# Reviewing a minibinder against YgaC

A leucine sits midway along a surface loop of YgaC, an uncharacterized protein from Escherichia coli O6:H1. Around it, the target offers a proline, histidines and a stretch of backbone available for hydrogen bonds. A helical minibinder of 66 residues is modelled against this site. All structures and binding effects here are computed rather than measured, and may be mistaken.

Target sequence: MYLRPDEVARVLEKVGFTVDVVTQKAYGYRRGENYVYVNREARMGRTALVIHPTLKERSSTLAEPASDIKTCDHYQQFPLYLAGERHEHYGIPHGFSSRVALERYLNGLFGEAS

Starting binder: QFLEGLTPEELEQVGRVMPSLSESDQMTVKNIAAALAKDPRKSRNPRFRRAMRRAAAVIRRAIAQQ

In silico complex, binder last:
């Protein structure tokens, strides 16, 4: 059972991210130079966290992604995916089964908050 | 054309200004180039053309700031 989108958002806030935008499909969260999305469409949570594509390789050493990409027109801080038909923004989706696992992942990827 | 709306002179400056762009913008420019290399007919797609024009505007602003 995966953490739901709003649970992922609470953990992001705990580790020092602040909400930047709220849309029907996404929460955008920022901490310094780091930006992530919460996928509000992930009702069962498997794809609830979406990280920047430039982080894919380093992230894969910490957790296996849910799939290769997640596209959404609302991920405007992220690059465009132009190989498909929709030409939407994209990131790398992840799901976590506990707040501790997610917190450990975020600290590993972005460093601990001060 | 690699980026719709850039002059040949501006196209020559893309490599120089690329490091000054955000990581997302750099990746979008590279994704445009890769998509066109794979299928040149994407340059006729309206949404793809919009992405090209957006990227060209970003590059033009970066050139002006040099």
């Amino acid at each position: 059972m995966y953490l739901r989108p709003d649970e992922v958002a609470r953990v992001l806030e705990k580790v020092g991210f602040t909400v930047d935008v709220v849309t029907q499909k996404a929460y955008g969260y920022r901490r310094g130079e780091n930006y992530v999305y919460v996928n509000r469409e992930a009702r069962m949570g498997r794809t609830a966290l979406v990280i920047h594509p430039t982080l894919k390789e380093r992230s894969s050493t910490l957790a296996e992604p849910a799939s290769d990409i997640k596209t959404c027109d609302h991920y405007q801080q992220f690059p465009l995916y132009l190989a498909g038909e929709r030409h939407e923004h994209y990131g790398i989706p992840h799901g976590f089964s506990s707040r501790v696992a997610l917190e450990r992942y975020l600290n590993g990827l972005f460093g601990e908050a001060s | 054309q690699f980026l719709e709306g850039l002059t040949p002179e501006e196209l020559e400056q893309v490599g120089r200004v690329m490091p000054s762009l955000s990581e997302s913008d750099q990746m979008t420019v590279k994704n445009i180039a890769a998509a066109l290399a794979k299928d040149p007919r994407k340059s006729r797609n309206p949404r793809f053309r919009r992405a090209m024009r957006r990227a060209a505007a970003v590059i033009r602003r970066a050139i002006a700031q040099q």

The binder's second helix lies along the loop. Its Ser24 hydrogen-bonds to target His52 and the Gln77 backbone, Thr28 and Asn31 bond to the backbone of target Leu80, and Ile32 and Ala35 rest against the central leucine, Leu82. Binder Lys42, in the third helix, bonds to target His87 and the backbone of Leu82 and Gly84. Binder Phe48, in the fourth, lies against Leu82 and His87.

Each step edits the working design, the best so far, and is compared with it.

## Step 1: T28E, I32F, K42F and N45S

In our computational screen, these edits are predicted to weaken binding greatly. The variant has no reliable placement on the target, so its contacts are unknown. Replacing binder Thr28 and Lys42 removes side chains that bond to the loop backbone, a plausible cause, though no edit is isolated.

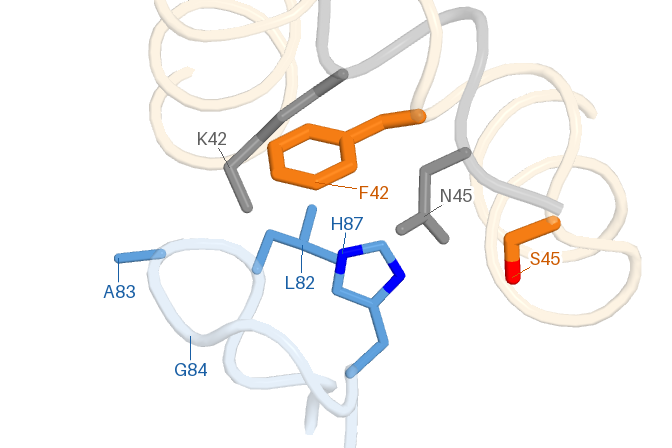
K42F and N45S beside target Leu82, Ala83, Gly84 and His87, with old side chains gray, new ones orange and target residues blue. Dashes in these pictures mark polar contacts in a single prediction; some don't hold up in repeat predictions, and the text doesn't count them.

## Step 2: K42Y

Within the binder, the K42Y change decreases its predicted affinity for the target. Tyrosine lies against target Ala83 and His87 and still bonds to the Gly84 backbone, but the hydrogen bonds to Leu82 and His87 disappear. Binder Asn31 gains contact with Leu82. The extra packing apparently cannot replace lysine's ammonium group, which can donate to several acceptors at once.

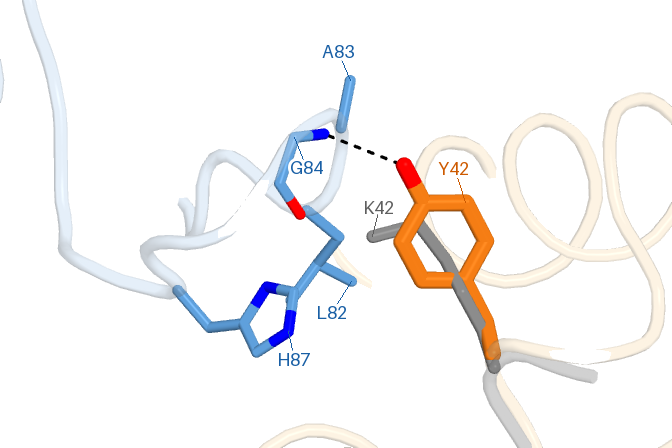
K42Y with target Leu82, Ala83, Gly84 and His87.

## Step 3: K42M, F48S and A51I

Per the model, this combination probably lowers affinity. Binder Met42 only grazes the loop, and Ser48 exchanges aromatic packing for hydrogen bonds to target His87. Binder Ile51 now meets Leu80, Leu82 and His87, while Asn45 and Arg47 form polar contacts with target Glu85. These gains seem too small to repay what the lysine and phenylalanine supply.

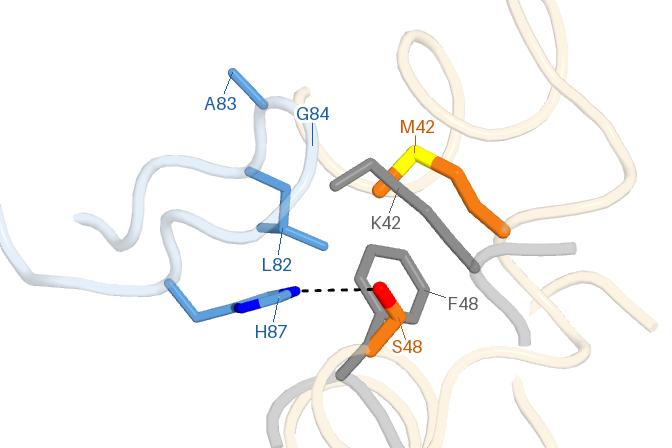
K42M and F48S with target Leu82, Ala83, Gly84 and His87.

## Step 4: S24I, R47W and F48H

Once these edits are made, the binder is predicted to bind far more loosely, and its position becomes uncertain. Binder Ser24 normally tucks against target Phe78 and Pro79 while bonding to His52 and Gln77. Isoleucine is bulkier and has no hydroxyl, which may spoil that fit, although the accompanying edits could matter as much.

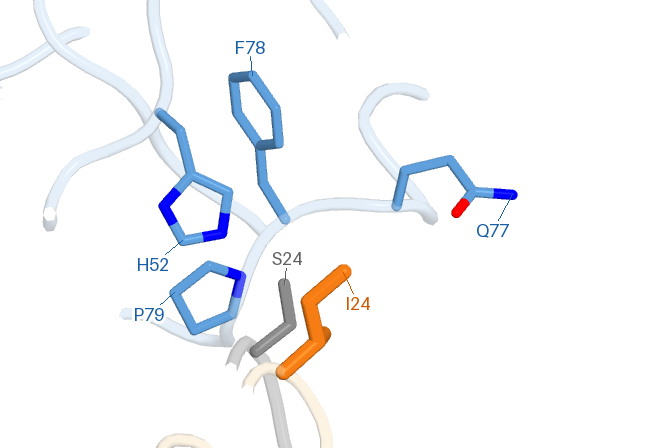
S24I with target His52, Gln77, Phe78 and Pro79.

## Step 5: E23L, M27W, I32M and K42V

For this set, computed binding is much lower. No dependable complex emerges. Valine cannot make the side-chain hydrogen bonds of binder Lys42, and tryptophan may be too large where binder Met27 meets target Pro53, Thr54 and Pro79. The starting sequence remains the working design.

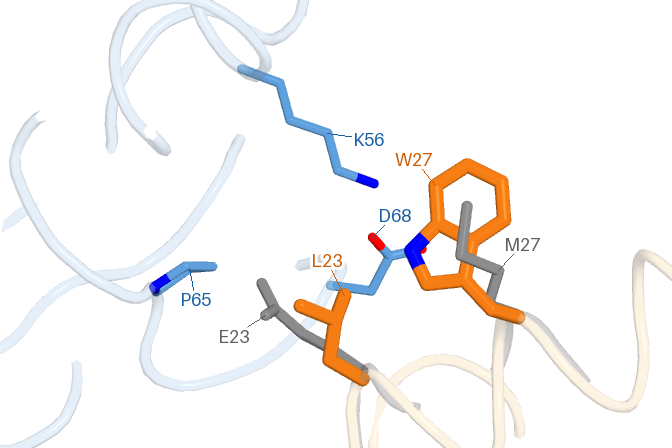
M27W and E23L with target Lys56, Pro65 and Asp68, the old binder overlaid on the new pose.

## Step 6: P8D, K30M and N31G

Adding these edits to the binder is expected to make binding tighter, and all three carry forward. Binder positions 8 and 30 have no persistent target contact before or after. Gly31 gives up the asparagine's bond to the target Leu80 backbone and only brushes Leu82, while binder Glu23 settles against target Thr54. The contacts do not readily explain the gain, but the Asn31 bond appears dispensable in this combination.

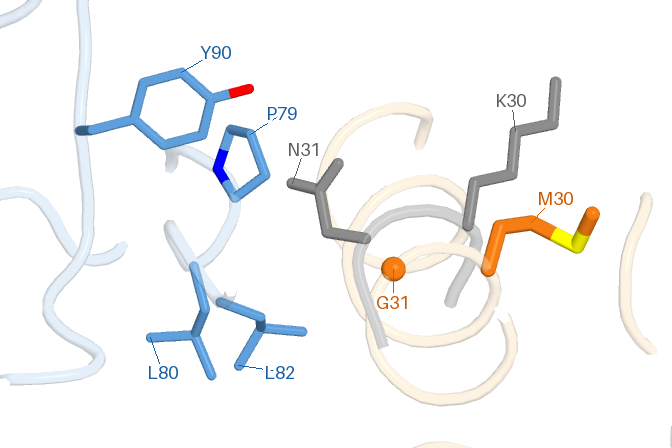
N31G and K30M with target Pro79, Leu80, Leu82 and Tyr90.

## Step 7: S24Y, K42M and F48N

In our screen, this trio is predicted to weaken binding sharply. The model cannot place the variant with confidence. The binder's small Ser24, the Lys42 donor to the target Leu82 backbone and the Phe48 ring against Leu82 and His87 all go together, so both ends of the interface probably suffer.

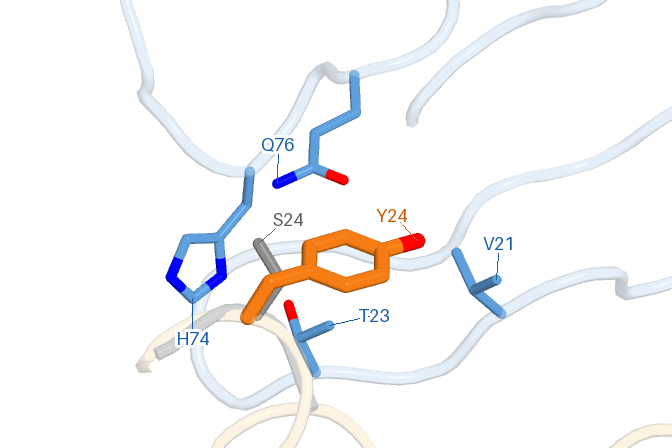
S24Y with target Val21, Thr23, His74 and Gln76, the old binder overlaid on the new pose.

## Step 8: E23H, K42T and N45S

Within the binder, these changes greatly decrease modelled affinity, leaving no trustworthy pose. Beforehand, binder Glu23 rests on target Thr54 and binder Asn45 grazes His87. Threonine can donate a hydrogen bond but is probably too short to reach the backbone as Lys42 does. Its share of the loss is unknown.

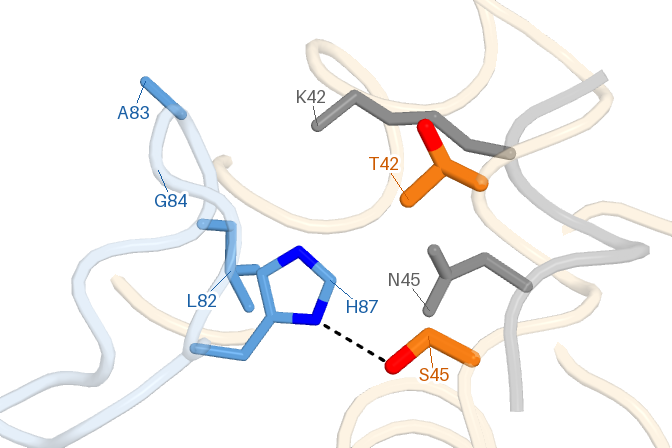
K42T and N45S with target Leu82, Ala83, Gly84 and His87.

## Step 9: M27V

Per the model, M27V probably boosts affinity, and it joins the working design. Valine keeps the contact with target Pro79, while binder positions 27 and 23 both stop packing against Thr54. A compact, less flexible side chain may cover the proline ring at a lower entropic cost, and the Thr54 packing appears unnecessary.

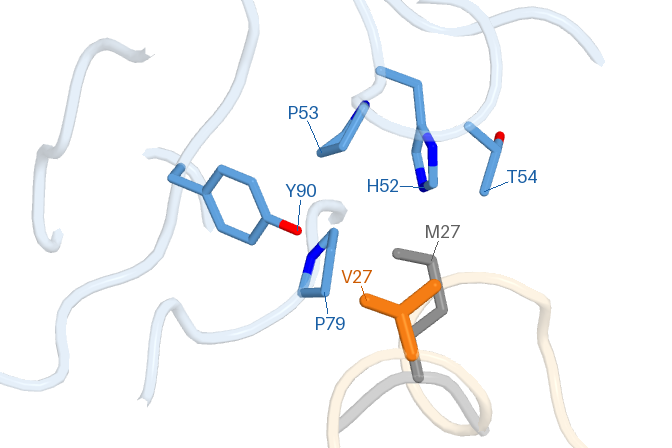
M27V with target His52, Pro53, Thr54, Pro79 and Tyr90.

## Step 10: I32H

Once I32H is introduced, the binder is expected to hold the target far more loosely. Binder Ile32 gives target Leu82 a hydrophobic partner, whereas the histidine variant finds no convincing placement. A polar, flat imidazole likely suits the leucine poorly, and here the loss belongs to a single edit.

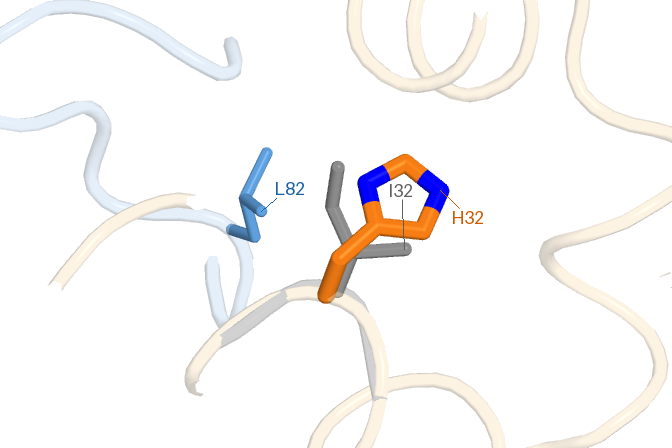
I32H with target Leu82.

## Step 11: R47I

For R47I, predicted binding is much lower. Binder Arg47 only skims target Arg86 and His87, whereas isoleucine packs against His87. Binder Glu23 also gains a bond to Thr54, but Lys42 loses its bonds to the target backbone at Leu82 and Gly84. Closer local packing may come at the cost of the lysine's position.

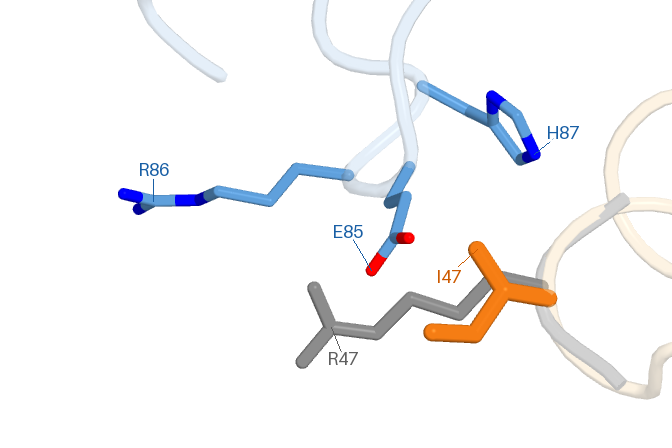
R47I with target Glu85, Arg86 and His87.

## Step 12: L3F, E23P, D25N and A55H

Adding this group should, by prediction, make binding tighter, and all four edits are kept. Binder positions 3 and 25 make no lasting target contact. Pro23 brushes target His52, as the glutamate does, and binder His55 newly grazes Leu80. In the resulting design, binder Arg47 forms a salt bridge with target Asp73 and bonds to the Arg86 backbone. The benefit may therefore be indirect, and no one edit can claim it.

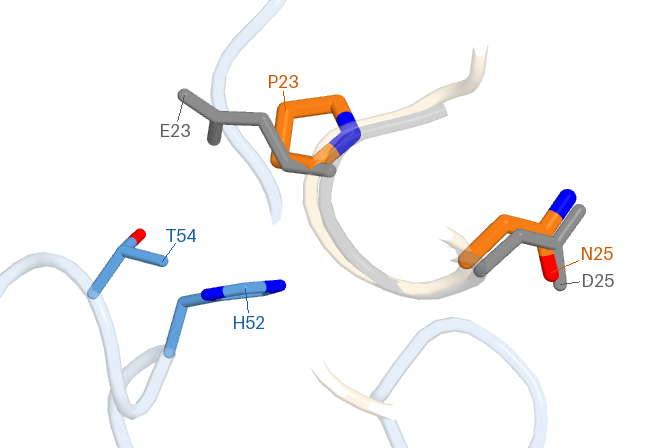
E23P and D25N with target His52 and Thr54.

## Step 13: F2S, V27Q, K42F and R47E

In our screen, these edits are predicted to weaken binding severely, with no reliable arrangement of the chains. Binder position 27 turns polar beside target Pro79, position 42 loses its donor, and position 47 brings a negative charge toward target Asp73. Any of these could contribute.

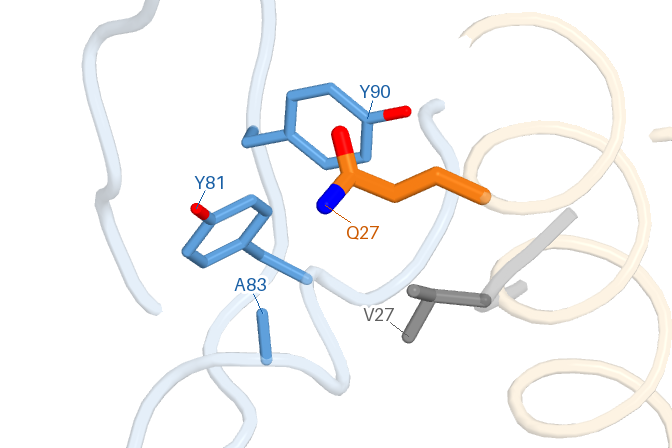
V27Q with target Tyr81, Ala83 and Tyr90, the old binder overlaid on the new pose.

## Step 14: P23L

Within the binder, P23L does not appreciably alter computed affinity, so proline stays. Leucine remains peripheral, lightly touching target His52 and Thr54. Binder Ala35 loses its packing against Leu82 and binder Arg47 its salt bridge to Asp73, suggesting that neither contact is essential.

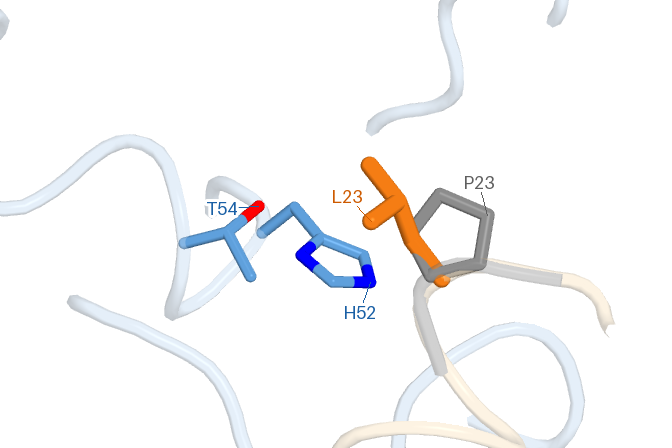
P23L with target His52 and Thr54.

## Step 15: R47W

Per the model, R47W probably lowers affinity by a wide margin. Tryptophan lies against target His87 in place of the arginine's links to Asp73 and Arg86. Binder Ala51 gains contact with His87, but Ala35 leaves target Leu82, and binder Lys42 loses its bonds to Leu82 and His87. As with isoleucine, a hydrophobic residue here seems to unsettle the lysine.

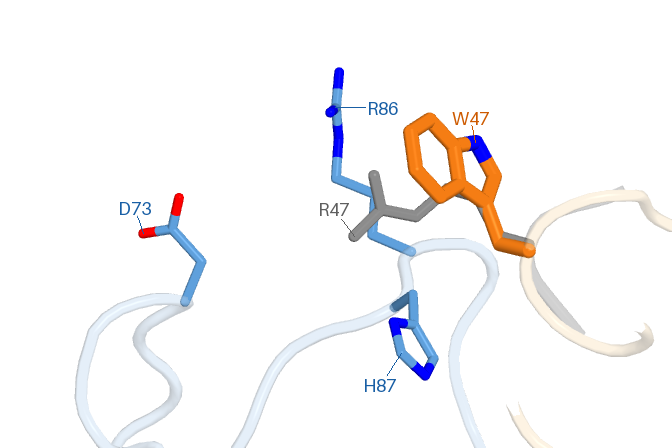
R47W with target Asp73, Arg86 and His87.

## Step 16: V27L, K42F and R47E

Once these edits are in place, the binder is predicted to bind much more loosely, and they are set aside. The pose is too uncertain to read. Leucine keeps binder position 27 hydrophobic, so the lost Lys42 bonds and the charge reversal near target Asp73 are likelier causes, though the extra bulk cannot be excluded.

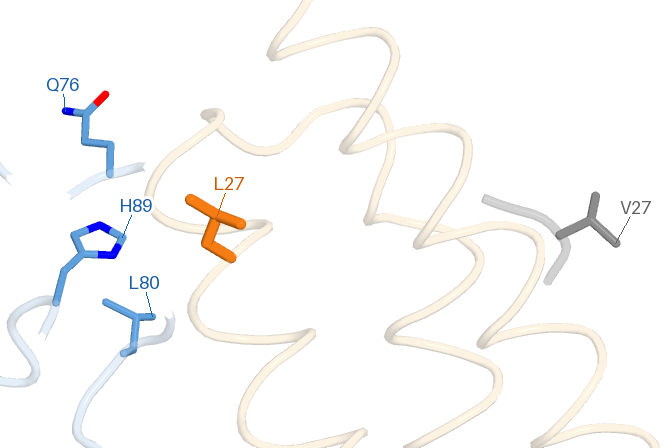
V27L with target Gln76, Leu80 and His89, the old binder overlaid on the new pose.

## The resulting design

The best design comes from step 12 and carries L3F, P8D, E23P, D25N, M27V, K30M, N31G and A55H. It is predicted to bind far better than the start, with a confidently modelled interface.

Final binder: QFFEGLTDEELEQVGRVMPSLSPSNQVTVMGIAAALAKDPRKSRNPRFRRAMRRHAAVIRRAIAQQ

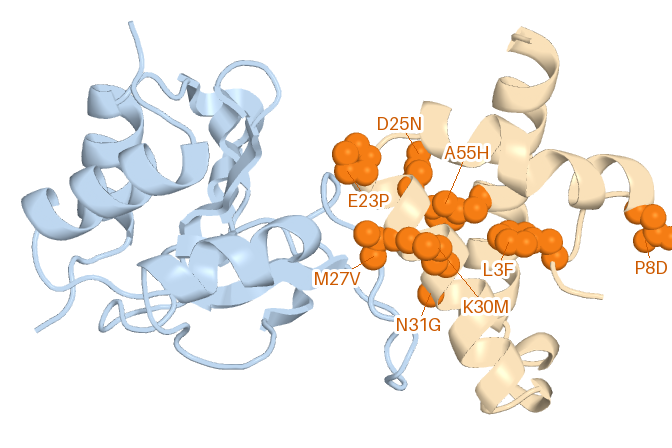
The whole final complex, with the target pale blue, the binder pale orange and side chains that differ from the start as orange spheres.

## What YgaC wants from a binder

The predictions favor compact hydrophobic side chains against the loop: binder Val27 on target Pro79, and binder Ile32 on Leu82, where histidine fares badly. They also favor hydrogen bonds to the loop backbone, most clearly from binder Lys42. Every variant replacing it does worse, although only tyrosine is tested alone. Binder Arg47 supplies a long, positive side chain near target Asp73 and Arg86, and hydrophobic replacements appear to disrupt the lysine's bonds.

The binder's small hydroxyl residues Ser24 and Thr28, and its aromatic Phe48 against target Leu82 and His87, also look worth keeping, though that evidence comes from combined edits. Avoid trading the polar contacts of positions 42 and 47 for extra packing. The predicted gains come from trimming position 27 and from grouped edits largely at the rim of the interface or beyond it, with these anchors left in place.